The target is the HTH domain-containing protein from Thiothrix eikelboomii.

Target sequence: MKPFAKVFTLKRWELISELKKFGAVSIYELAKRLDRHYRNVHQDVALLSEWLVIEKDEHGKVFVPWDEIDVRLPLPVAA

Starting antibody Fv, with each chain numbered sequentially: VH: EVKLLESGGGLVKPGGSLKLSCTASGITVSLDFMSWVRQIPEKRLEWVASIYEDGSTDYPDSVAGRFTISRDNVRNILYLQMSSLRSEDTALYYCARGLDLDYWGQGTLVTVSS VL: DIVMTQAAFSNPVTLGTSASISCRSTKSLVDPDGLNALYWYLQKPGQSPQLLIYQVSKRFSGVPNRFSSSGSGTDFTLRISRVEAEDVGVYYCAQDFNKSMTFGGGTKLEIK

Co-folded model of the target and the binder:
């Protein structure tokens, strides 16, 4: 599993935020609105779907179903 | 297992029309990026059409306005409608799956000759 | 439009030795927004092309690790260590930087 920081890059946080605003759209339309190459957006959506941040509806449109994302990072216990 | 099988090729006169089919199994054509790629008899590969998951399409200038990619999502078939055919369209036509073109069919031969 | 250039032939190789195939693009394939979309395909005699390498250096499923690829910008190299008889065929590089996929002319690998 990839580390959190490698998955949630600045570009991918921008994608998540903008997709939430857009609602359900095709990956093609998402890439156009973000002014990004389709291949790159397609890969970002696939990765973010593995992390359950993005879901796909029955028509193939993608969307963010959550209002917030919780991140919990346990710190080591000192000896 | 992904299988792609092209059909519909043949001999056609310049200016004619031909519709190619690609029957798919192991994938759903409406859920994938799909493409047609042709191979000129001397070995050159050339992309000629793509269809996105949402049905949007792209073509190179060499075939734009003459070729149309489409699909039948119920029968799981990809099509290439070719019109105003020219001798330089003579090639082996492959359908291929995905952005990476990771699966190819065996090709169907189109010959445009007087 | 991005032109991909390959030599038409590699030098014939002895089985078990290494081979290298070069590919050059007319524009840089560096994508600051994502992964460089450079591909290698093999077309064995009488067969359709098959994917070997994507994203410059990633091997497709089932491709032996004796195939490797490197490069950046405009210059890319496919390397085949310990060449086997079944590696004979034509190797194509391709790019998909801006939705206008183009292929190199192919490099034929021969066993001497």
């Amino acid at each position: 599993m990839k580390p959190f920081a490698k998955v949630f890059t600045l570009k991918r946080w921008e994608l998540i935020s903008e997709l939430k605003k857009f609602g359900a759209v095709s990956i093609y339309e998402l890439a156009k609105r973000l002014d990004r190459h389709y291949r790159n957006v397609h890969q970002d959506v696939a990765l973010l779907s593995e992390w359950l941040v993005i879901e796909k509806d029955e028509h193939g449109k993608v969307f963010v179903p959550w209002d917030e994302i919780d991140v919990r990072l346990p710190l080591p216990v000192a000896a | 297992e992904v299988k792609l099988l092209e059909s519909g090729g043949g001999l056609v006169k310049p200016g004619g029309s031909l519709k190619l089919s690609c029957t798919a199994s192991g994938i759903t054509v409406s859920l994938d990026f799909m493409s047609w790629v042709r191979q000129i008899p001397e070995k050159r590969l050339e992309w000629v059409a793509s269809i996105y998951e949402d049905g949007s399409t792209d073509y190179p200038d060499s075939v734009a306005g003459r070729f149309t990619i489409s699909r039948d999502n119920v029968r799981n078939i990809l099509y290439l409608q070719m019109s105003s055919l020219r001798s330089e369209d003579t090639a082996l036509y492959y359908c291929a799956r995905g952005l990476d073109l990771d699966y190819w069919g065996q090709g169907t031969l189109v010959t445009v000759s007087s | 439009d991005i032109v991909m250039t390959q030599a038409a032939f590699s030098n014939p190789v002895t089985l078990g030795t290494s081979a290298s195939i070069s590919c050059r693009s007319t524009k840089s394939l560096v994508d600051p927004d994502g992964l460089n979309a450079l591909y290698w395909y093999l077309q064995k005699p009488g067969q359709s092309p098959q994917l070997l390498i994507y994203q410059v250096s990633k091997r497709f499923s089932g491709v032996p690790n004796r195939f490797s690829s490197s490069g950046s910008g405009t210059d890319f190299t496919l390397r085949i260590s310990r060449v086997e008889a079944e590696d004979v065929g034509v190797y194509y590089c391709a790019q998909d930087f801006n939705k206008s996929m183009t292929f190199g002319g192919g490099t034929k690998l021969e066993i001497k």

All structures and outcomes here are computed predictions, and real binding may differ.

Problem: If we swap in light D31→E / light D33→K / light N98→L, is the binder predicted to hold the target any differently?

Solution: Yes, it loses hold, and cannot be placed reliably. Originally, light D31 hydrogen-bonds to target N40, light D33 forms salt bridges with target K11 and R36, and light N98 grazes target H37. Putting lysine beside two positive residues is a plausible cause, though this round does not isolate it.

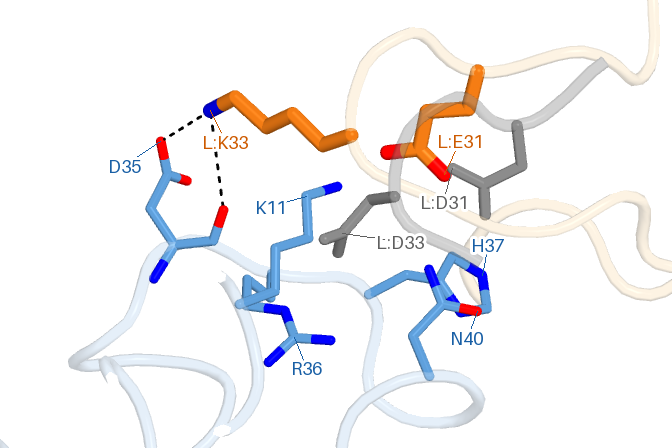
Light D33→K / light D31→E near target K11, R36 and N40, with old side chains gray, new ones orange and target residues blue. Dashes in these pictures mark polar contacts in a single prediction; the description keeps to bonds found in a majority of the models.

Problem: Does heavy F33→V / light D33→T weaken or strengthen the predicted grip?

Solution: It weakens it, leaving the binding geometry uncertain. Heavy F33 rests against target Y38, which the smaller valine may not reach, and threonine lacks the charge for light D33's salt bridges. Either could matter.

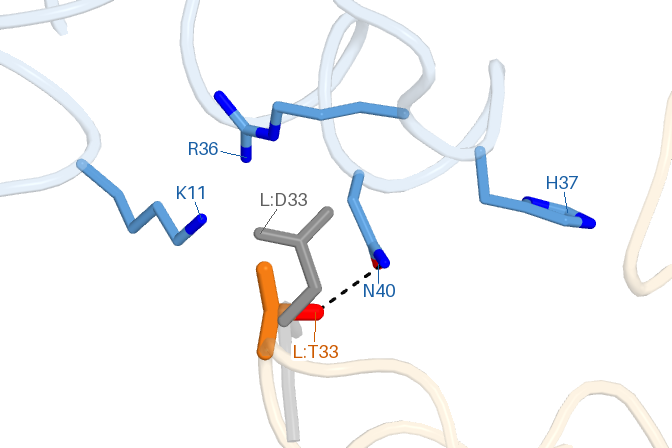
Light D33→T near target K11, R36 and N40.

Problem: Is heavy S56→D a gain, a loss or neutral for predicted binding?

Solution: A loss, with no dependable placement. Heavy S56 lies against target Y28. Aspartate may be costly to bury beside that ring, especially with acidic heavy E53 and D54 nearby.

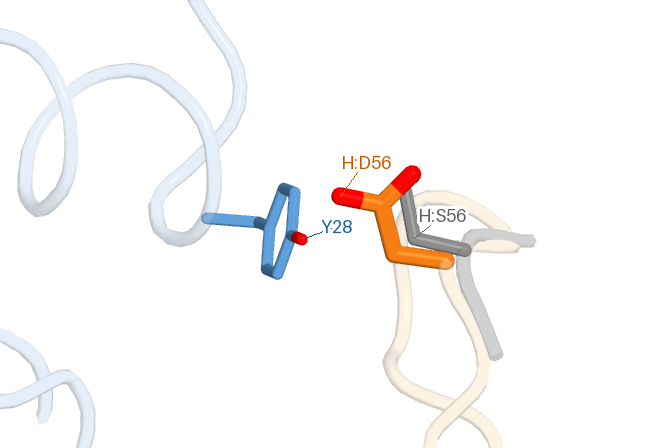
Heavy S56→D, overlaid on the earlier design's pose, beside target Y28.

Problem: Is predicted binding lower or higher after heavy L99→F / light D33→R / light G34→A?

Solution: Much lower, and the arrangement of the complex is unclear. In the running best, heavy L99 sits against target Y38, R39 and H42, and light G34 skims target N40. Arginine at light 33 may repel target K11 and R36, but the three effects are not separated here.

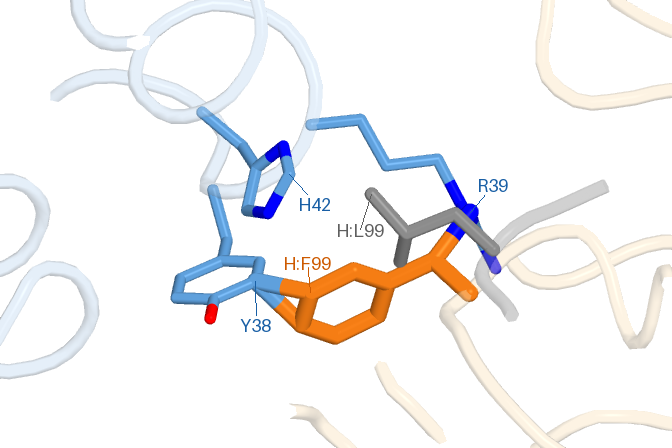
Heavy L99→F beside target Y38, R39 and H42.

Problem: Is heavy L99→F alone expected to bind more tightly than the running best?

Solution: No, binding is essentially unchanged, and leucine stays. The ring keeps contact with target R39 and H42, trades Y38 for Q43 and loses the backbone hydrogen bond to R39. Since phenylalanine is tolerated, the previous round's loss probably involves the light replacements.

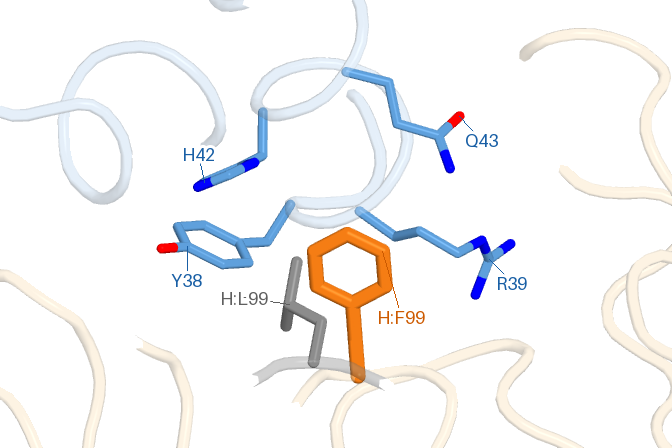
Heavy L99→F among target Y38, R39, H42 and Q43.

Problem: With heavy S56→H swapped in, does the modelled hold change?

Solution: Yes, it holds far better, and this becomes the running best. Like serine, histidine touches target Y28, but its ring may offer a broader surface without aspartate's negative charge. Heavy E53 also exchanges a hydrogen bond to target H42 for bonds to the backbone of target I27 and Y28. That shift appears in the neutral previous round too, so it is unlikely to explain the gain alone.

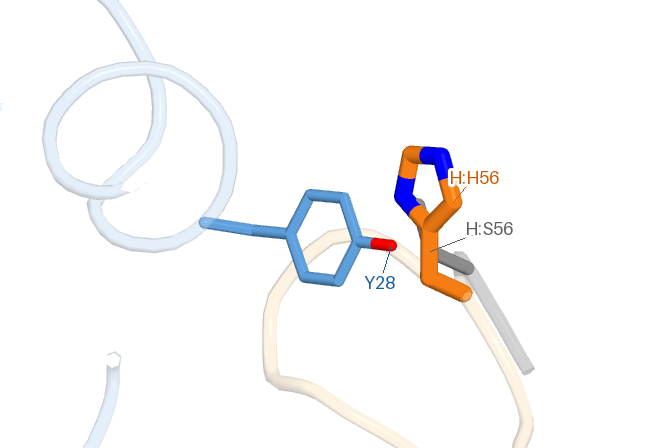
Heavy S56→H beside target Y28.

Problem: Would heavy L31→F / heavy E53→D weaken or strengthen the computed grip?

Solution: It strengthens it, and both replacements carry forward. Heavy L31 has no lasting contact, whereas phenylalanine reaches target H59 and G60. Heavy D53 retains glutamate's hydrogen bonds to target Y38 and the I27 and Y28 backbone, and now nestles against I27. Added surface and a closer fit could both contribute.

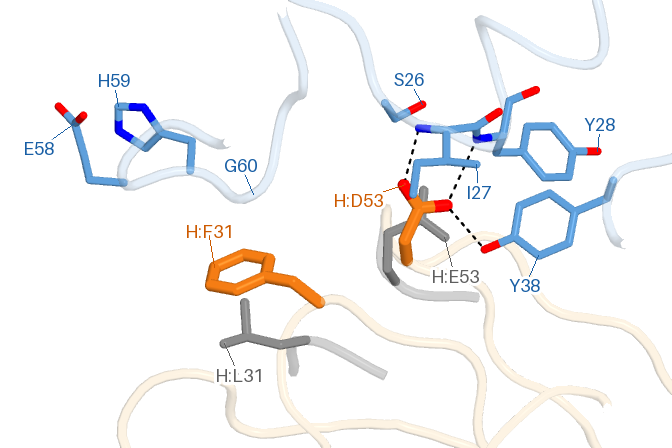
Heavy L31→F / heavy E53→D with target I27, Y28, Y38, H59 and G60.

Problem: How should light P32→G / light A37→S be labelled for predicted binding: gain, loss or neutral?

Solution: Neutral, so the running best stands. Light P32 leans on target H37, while glycine only brushes target K11. At light 37, alanine and serine both make marginal contact with target R39. These contacts seem peripheral.

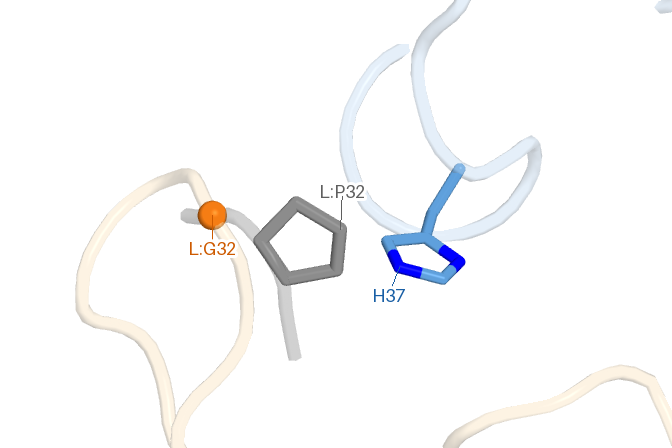
Light P32→G beside target H37.

Problem: After heavy F31→P / heavy Y52→F / heavy D53→G, is modelled binding lower or higher?

Solution: Much lower. Heavy F52 still meets target Y28 and Y38, as tyrosine does. Proline, however, gives up target H59 and G60, and glycine loses all of heavy D53's hydrogen bonds. These two vacated sites are the likeliest causes, in unknown shares.

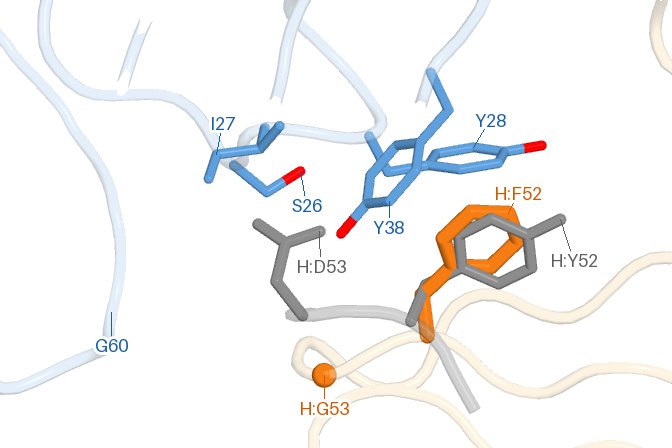
Heavy D53→G / heavy Y52→F near target I27, Y28 and Y38.

Problem: Is the heavy F33→L variant predicted to bind more tightly than the running best?

Solution: No, binding is weaker. Leucine still touches target Y38, and the binder even adds contacts with target Q43 and R39 elsewhere, so the contacts do not explain the loss. A flat aromatic ring may simply fit that tyrosine better.

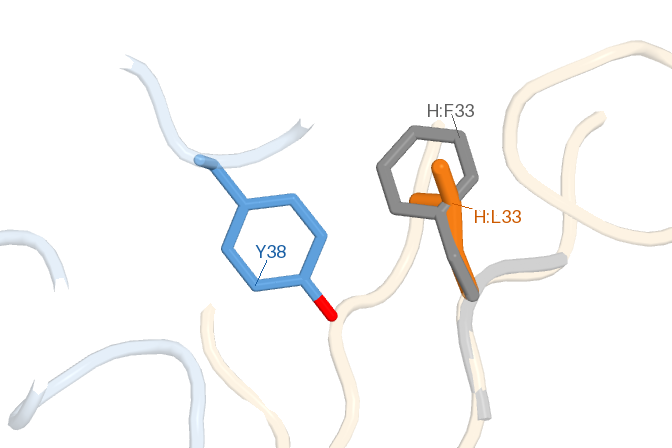
Heavy F33→L beside target Y38.

Problem: If we introduce heavy D54→N / light L35→F / light D96→S, is the expected hold any different?

Solution: Yes, it is far weaker. Heavy N54 keeps target Y28 but loses aspartate's hydrogen bond and packing with target S26. Light 35 moves from grazing target N40 to resting on Q43, and light S96 still hydrogen-bonds to target R39. Removing two negative charges may hurt against this basic surface, particularly as light K58 now lies near target K2, but no single replacement can be blamed.

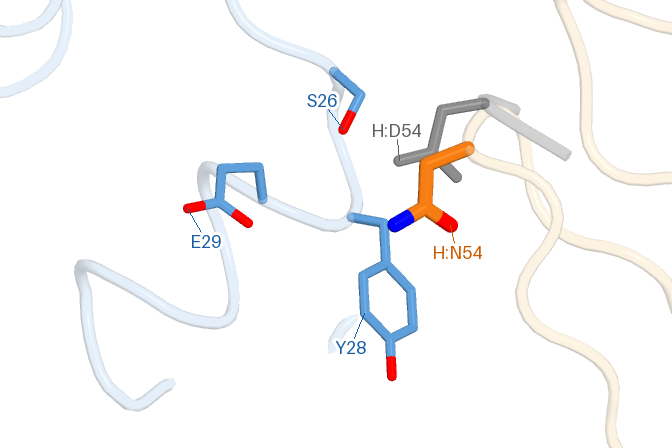
Heavy D54→N near target S26 and Y28.

Problem: Is the predicted grip weakened or strengthened by heavy D32→E / heavy L99→P / light M101→Y?

Solution: Strengthened, and all three join the running best. Heavy P99 covers target Y38, R39 and H42 as leucine does. Heavy 32 loses its hydrogen bond to target H42, and light 101 has no persistent contact before or after. Elsewhere, heavy F31 gains target K56, while hydrogen bonds from heavy D53 to target Y38 and heavy D54 to target S26 disappear. The contacts leave the gain unexplained, though proline might stiffen its loop favorably.

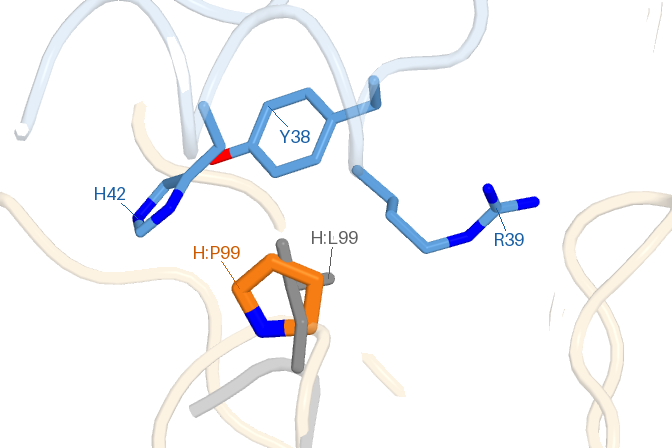
Heavy L99→P beside target Y38, R39 and H42.

Problem: For computed binding, does heavy Y52→E / light D31→Q count as gain, loss or neutral?

Solution: A large loss, with no trustworthy pose. In the running best, heavy Y52 contacts both target Y28 and Y38, while light D31 forms a salt bridge with target R39 and a hydrogen bond with N40. The variant removes both the ring and that charge pairing, and either could be costly.

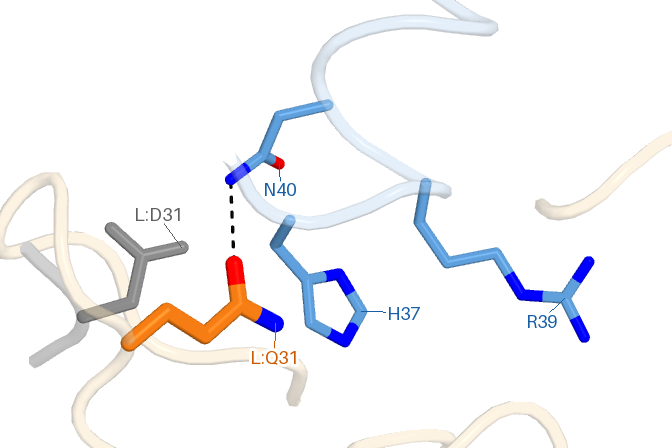
Light D31→Q near target H37, R39 and N40.

Problem: Does heavy F31→Y leave predicted binding lower or higher?

Solution: Neither, and phenylalanine stays. Tyrosine keeps target H59 and G60 but loses K56, while heavy D53 regains its hydrogen bond to target Y38. Either ring appears to serve here.

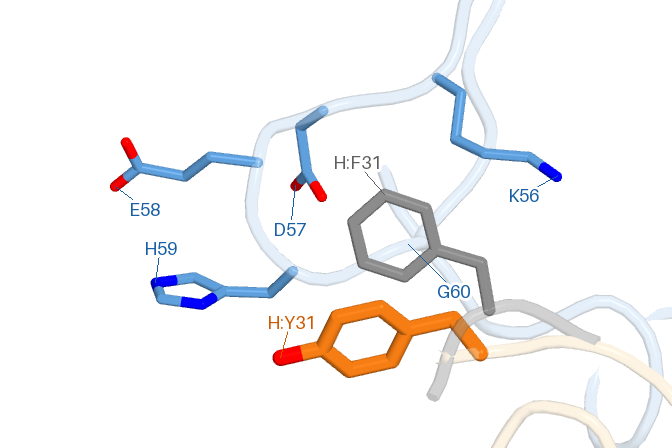
Heavy F31→Y near target K56, H59 and G60.

Problem: Compared with the running best, is light F97→Y expected to bind more tightly?

Solution: No, binding is about the same, so it is not kept. The backbone hydrogen bond to target H37 persists, joined by another to target R39 and by packing on H37. These additions bring no clear benefit.

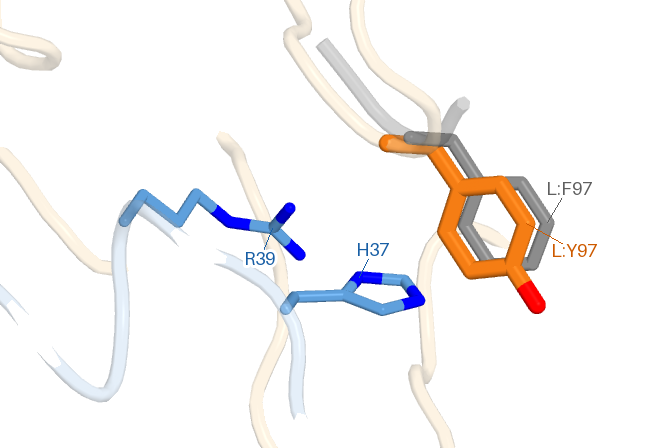
Light F97→Y beside target H37 and R39.

The best design overall carries heavy L31→F / D32→E / E53→D / S56→H / L99→P and light M101→Y. It has a confidently modelled interface and is predicted to bind far better than the start.

Final sequence: VH: EVKLLESGGGLVKPGGSLKLSCTASGITVSFEFMSWVRQIPEKRLEWVASIYDDGHTDYPDSVAGRFTISRDNVRNILYLQMSSLRSEDTALYYCARGPDLDYWGQGTLVTVSS VL: DIVMTQAAFSNPVTLGTSASISCRSTKSLVDPDGLNALYWYLQKPGQSPQLLIYQVSKRFSGVPNRFSSSGSGTDFTLRISRVEAEDVGVYYCAQDFNKSYTFGGGTKLEIK

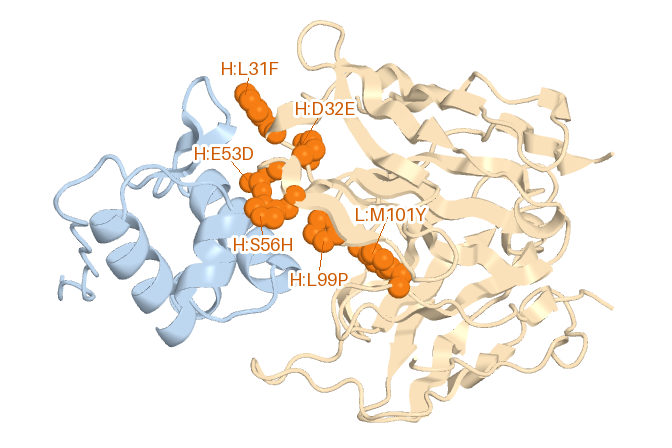
The final complex, with the target pale blue, the binder pale orange and side chains differing from the start as orange spheres.

The predictions favor rings around target Y28 and Y38: histidine at heavy 56, phenylalanine at heavy 33 and tyrosine at heavy 52. Phenylalanine or tyrosine at heavy 31 extends the interface to target H59 and G60. Heavy D53 supplies a short hydrogen-bond acceptor for the backbone of target I27 and Y28, with heavy D54 alongside at target S26. Heavy 99 accepts several nonpolar shapes against target R39 and H42, with proline in the best design.

On the light chain, the predictions favor keeping acids opposite the target's positive residues: light D31 and D96 at target R39, and light D33 at target K11 and R36. Light 97 contributes a backbone bond to target H37 with either phenylalanine or tyrosine.

The clearest replacements to avoid are aspartate at heavy 56 and leucine at heavy 33, each unfavorable alone. Neutralizing or reversing the interface aspartates, or removing the side chain at heavy 53 or the rings at heavy 31 and 52, also looks unfavorable, though that evidence comes only from combined replacements.